Engineer: The target is a carrier domain-containing protein from Pseudomonadota.

Target sequence: MENETMKTIETLCALIQDNLLSQHQGAQLTVTPETALLEEGWLDSLTIMSIVTAVEQEFAIAFPENKIVAASFRTPAALWAVVEAGLAATV

Starting minibinder: NEEEEVASILKRIKNLMRRILQKYQRLKKIPKVARNSRLFRILEKSFKRLVDKFIRYPENGEEEDEEEARDILSEAEKVLDEAEKLLAEAQ

Analyst: All structures and effects here come from comparing computed predictions, not from measurements.

Engineer: What does K14E, in the binder's first helix, do?

Analyst: It is predicted to weaken binding greatly. K14 forms salt bridges with target E56 and E65 and a hydrogen bond to the backbone of target F63. Glutamate still rests against target E65 and I68 but loses those polar links, and probably suffers repulsion from its acidic neighbours. New backbone hydrogen bonds to target S45 and A70 do not compensate. The starting design remains the current lead.

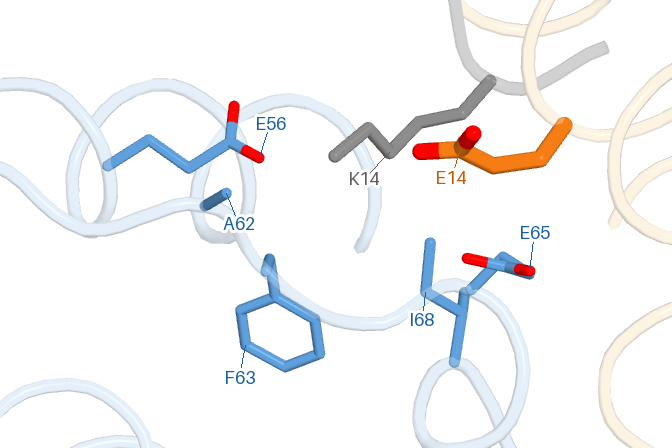
K14E, with the old side chain gray, the new one orange, and target E56, A62, F63, E65 and I68 blue. Here and below, any dashes link polar atoms that lie close in one sampled model; the text follows the consensus of the predictions, so the two can differ.

Engineer: And L21P, further along that helix?

Analyst: That mutant is far inferior by the score. L21 lies against target M49 and S50, whereas with proline the binder cannot be placed reliably. Proline lacks the backbone NH that a helix needs, so it may distort the helix as well as remove leucine's contacts.

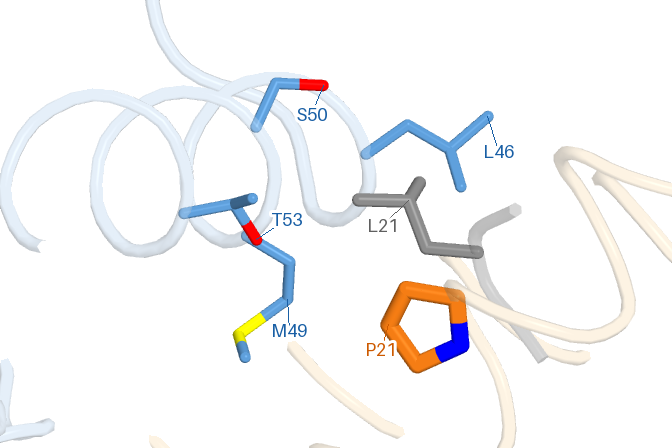
L21P beside target L46, M49, S50 and T53.

Engineer: How does K14R fare?

Analyst: It is predicted to be strongly deleterious. Arginine keeps the positive charge, yet no trustworthy binding arrangement emerges. Perhaps its broad, flat end cannot fit where lysine reaches target E56, E65 and the F63 backbone together. Charge alone seems insufficient here.

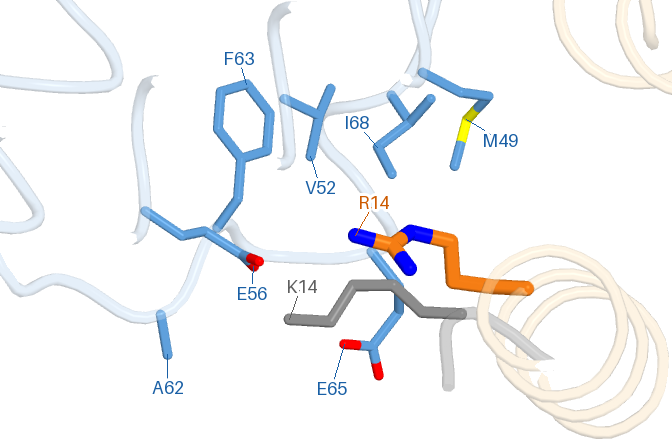
K14R among target residues including E56, F63, E65 and I68.

Engineer: What about F54L, in the binder's third helix?

Analyst: It underperforms badly in silico. The F54 ring leans on target E65 and I68, and with leucine the model of the complex becomes uncertain. Leucine is hydrophobic too, so the ring's size or flat shape may be what counts.

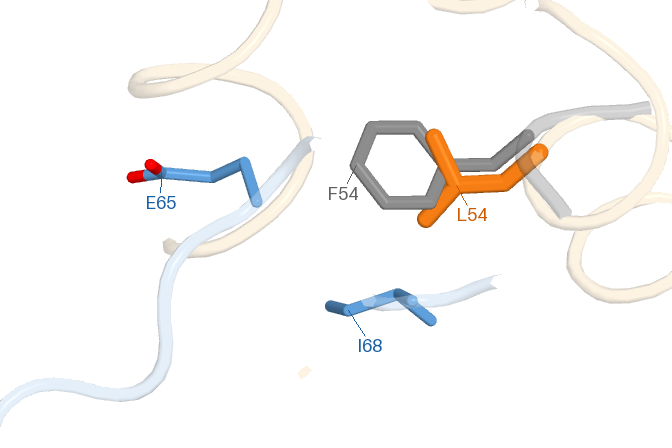
F54L near target E65 and I68.

Engineer: Back in the first helix, what happens with K11T?

Analyst: It is predicted to diminish binding. K11 lies alongside target E65, and threonine trades that packing for a hydrogen bond to the same residue. The bond may be worth less than the packing, and threonine is also less comfortable in helices.

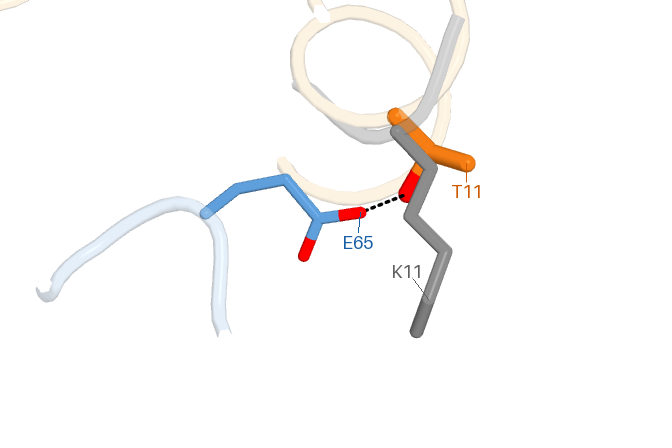
K11T next to target E65.

Engineer: What does F54T give?

Analyst: A large predicted weakening of binding. Threonine only grazes target I68, where the ring met both I68 and E65. Binder K14 also loses its salt bridge to target E65, and binder I55 its contact with target I48. Together with the leucine mutant, this suggests that the ring supports the surrounding interface.

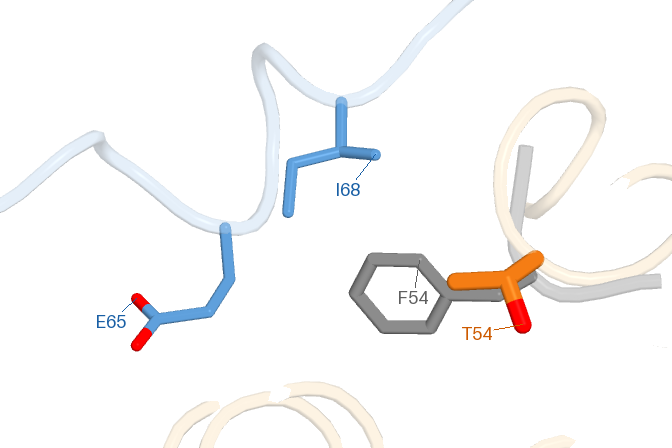
F54T with target E65 and I68.

Engineer: And F47V, also in the third helix?

Analyst: It is far inferior by the score. Valine touches target L46, as phenylalanine does, but binder L10 and F54 lose target E65, and binder L21 loses target S50, although binder I55 gains target S45. The smaller side chain may change how the whole binder sits.

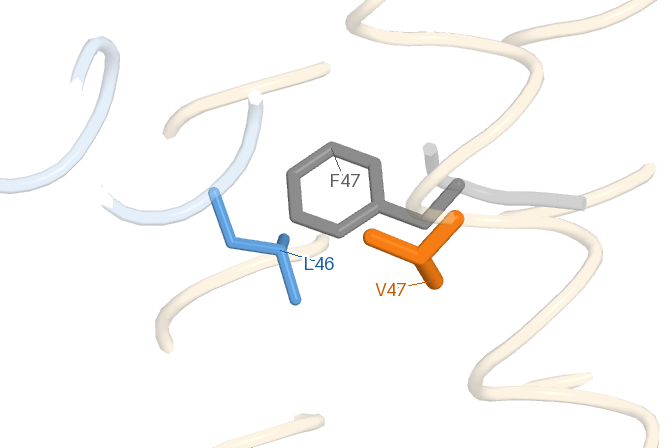
F47V facing target L46.

Engineer: How does K11Q compare with the current lead?

Analyst: It underperforms in silico. Glutamine preserves lysine's contact with target E65, while neighbouring binder L10 loses its own. Removing a positive charge near that glutamate could contribute, but the contacts leave the cause open.

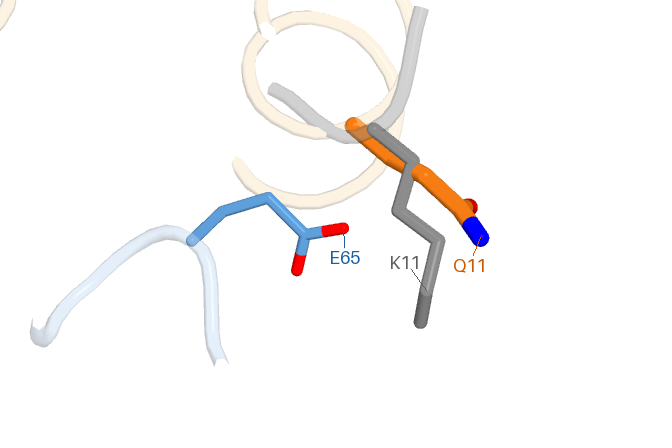
K11Q beside target E65.

Engineer: What is the effect of R18K, in the first helix?

Analyst: It is predicted to boost binding. R18 merely brushes target M49 and T53, whereas lysine settles against target E56 and forms a salt bridge with it. The charge is unchanged, so better placement probably explains the gain, despite binder F54 losing contact with target E65. This mutant becomes the current lead, and R18K carries forward.

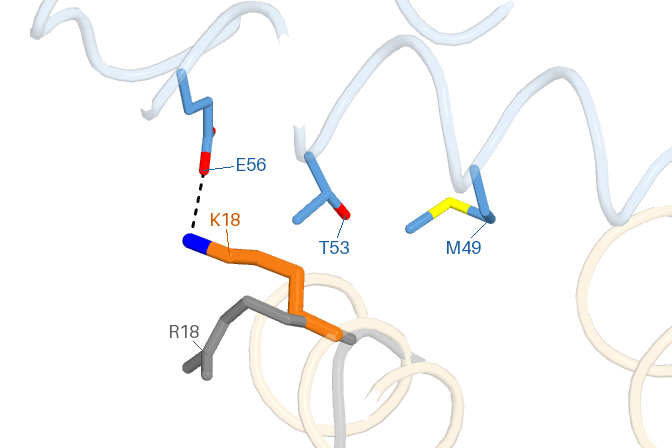
R18K near target M49, T53 and E56.

Engineer: On that background, what does F47I do?

Analyst: It is predicted to be deleterious. Isoleucine retains the contact with target L46, so the contacts alone do not explain it. Both valine and isoleucine are smaller than phenylalanine and branch near the backbone, which may make them poor substitutes for its broad face.

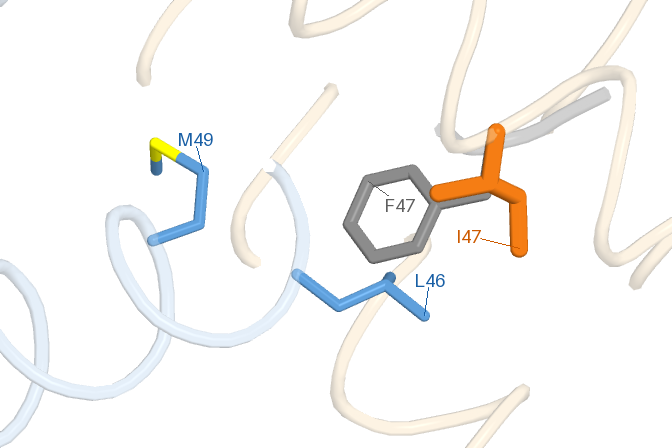
F47I with target L46 and M49.

Engineer: And M17T, in the first helix?

Analyst: It is predicted to be neutral. Threonine meets target M49 just as methionine does. Binder F54 also reaches M49, binder D52 gains a hydrogen bond to target S45, and packing against target E56 passes from binder K18 to K14. These adjustments may offset the smaller side chain. The current lead keeps M17.

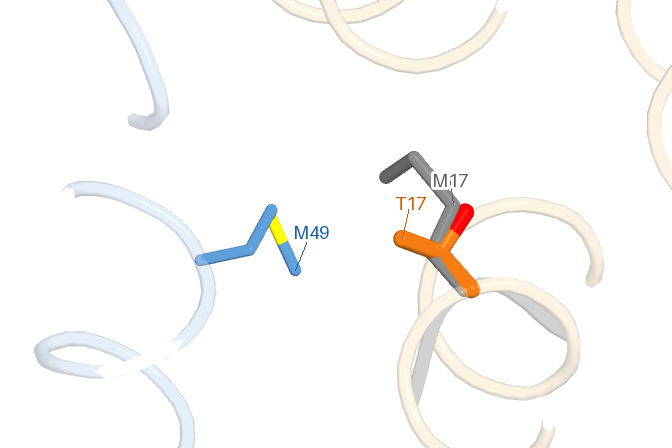
M17T next to target M49.

Engineer: What happens with K14W?

Analyst: It is predicted to diminish binding sharply. Tryptophan touches target M49, E65 and I68, but lysine's salt bridges and its bond to the target F63 backbone disappear. Binder L10, K18 and L21 lose packing too. Hydrophobic bulk apparently cannot replace a well-placed amino group.

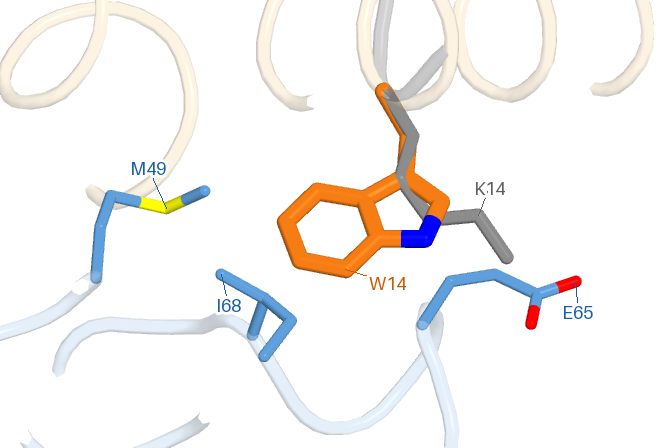
K14W, with the old binder overlaid on the new pose, beside target M49, E65 and I68.

Engineer: How about K11H?

Analyst: It roughly ties with the current lead by the score and is not adopted. Histidine keeps the packing against target E65 and adds a hydrogen bond, while binder K18 loses packing against target E56. Compared with threonine and glutamine, it may do better because binder positions 10 and 11 both stay nestled against target E65.

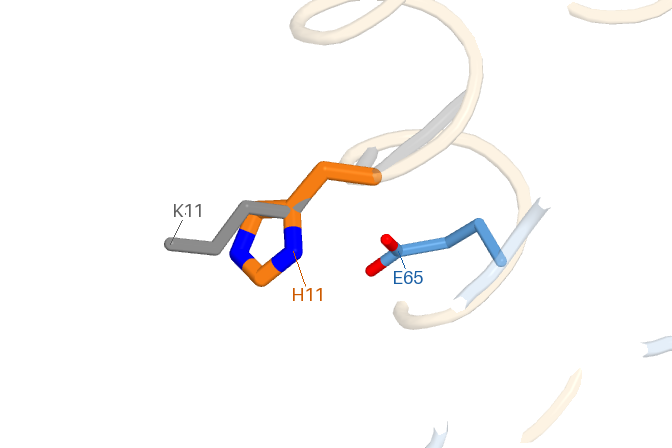
K11H alongside target E65.

Engineer: What does N36H do in the binder's second helix?

Analyst: Its predicted effect is neutral. Neither asparagine nor histidine makes a lasting contact with the target, which probably explains the indifference. N36 stays.

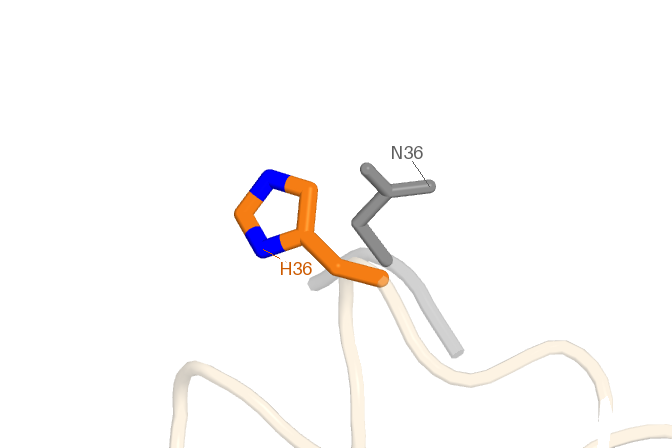
N36H, with no target residue close enough to be drawn.

Engineer: And K48D, in the third helix?

Analyst: That swap is predicted to weaken binding. In the current lead, binder K48 forms a salt bridge with target D44 and lies against target L46. Aspartate gives up both for packing and hydrogen bonds with target S45, and binder K18 loses packing against target E56. The new bonds seem not to repay those losses, particularly with a negative charge now near target D44.

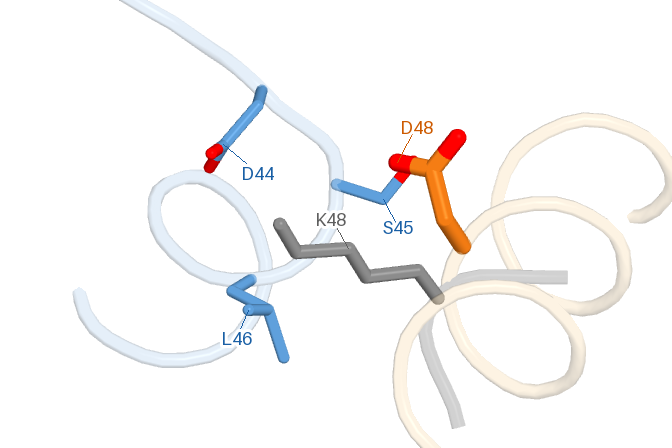
K48D near target D44, S45 and L46.

Engineer: What about D52E, a helical turn further on?

Analyst: It performs about the same in silico. Binder D52 only skims target S45 in the current lead, while the longer glutamate hydrogen-bonds to it. Binder F54 regains target E65, but binder K18 loses packing against target E56, so the changes may cancel. The swap is not kept.

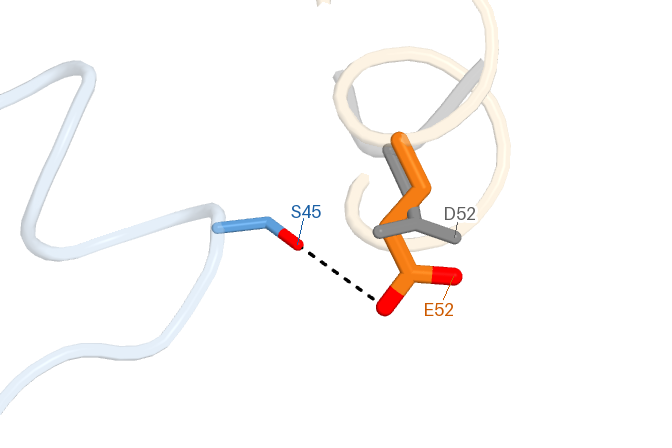
D52E beside target S45.

Engineer: How does I55M, in the same helix, fare?

Analyst: It outperforms the current lead in silico. Methionine touches the same hydrophobic patch as isoleucine: target I48, I68 and V69. Elsewhere, binder F47 gains contact with target M49, and binder K48 with target S45. A flexible, unbranched chain may let the helix settle more snugly. The current lead now carries R18K+I55M.

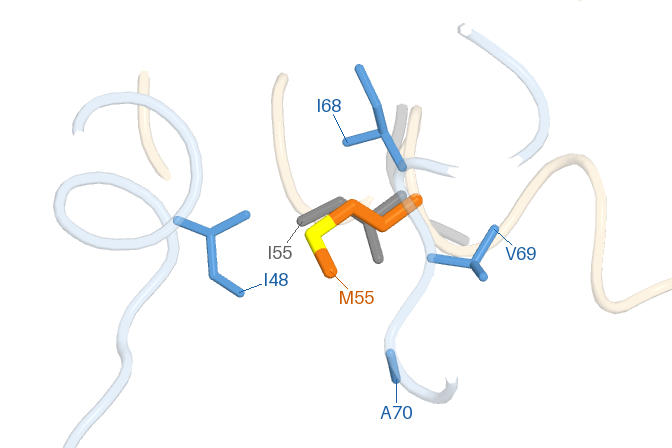
I55M among target I48, I68, V69 and A70.

Engineer: What does D52E do with that methionine in place?

Analyst: It is again predicted to be neutral. Here aspartate already hydrogen-bonds to target S45, and glutamate does likewise, so the extra length appears to add nothing. Binder D52 stays.

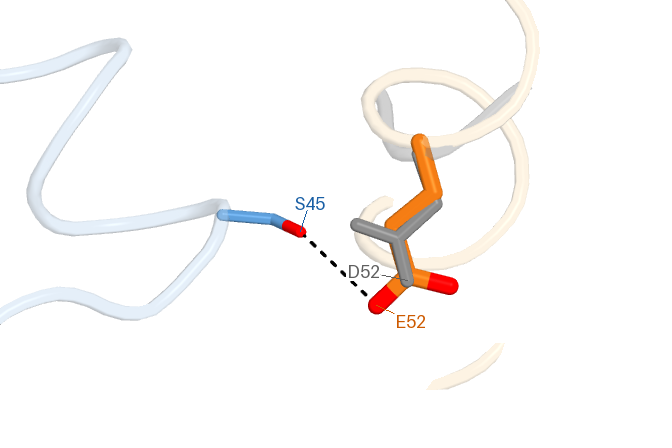
D52E in the R18K+I55M background, next to target S45.

Engineer: Which design comes out best overall?

Analyst: R18K+I55M, which is superior to the starting design by the score and has a confidently predicted interface.

Final sequence: NEEEEVASILKRIKNLMKRILQKYQRLKKIPKVARNSRLFRILEKSFKRLVDKFMRYPENGEEEDEEEARDILSEAEKVLDEAEKLLAEAQ

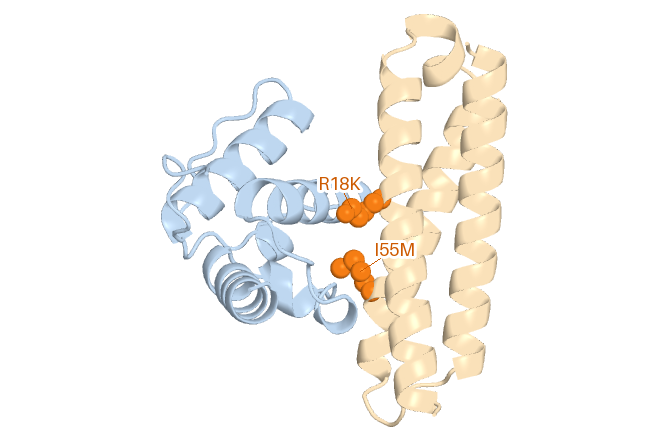
The final complex, with the target pale blue, the binder pale orange, and the changed side chains K18 and M55 as orange spheres.

Engineer: So what does this target want from a binder?

Analyst: The predictions favor well-placed lysines facing its acidic residues. Binder K14 looks especially demanding, linking target E56, E65 and the F63 backbone, and glutamate, arginine and tryptophan all fall far short there. Lysine is also preferred to arginine at binder position 18, where it reaches target E56, and to aspartate at 48, where it pairs with target D44.

For the hydrophobic surface, they favor phenylalanine at binder position 47, against target L46 and M49, and at 54, against target I68 and E65. Methionine is preferred to isoleucine at binder position 55, over target I48, I68 and V69, and binder L21 is worth keeping beside target M49 and S50.

There is more latitude at binder positions 11 (lysine or histidine), 17 (methionine or threonine), 52 (either acid) and, away from the interface, 36 (asparagine or histidine). The predictions argue against proline at 21, shrinking either phenylalanine, acids at 14 or 48, and threonine or glutamine at 11. They also give little reason to chase an extra hydrogen bond at the expense of existing packing or a salt bridge.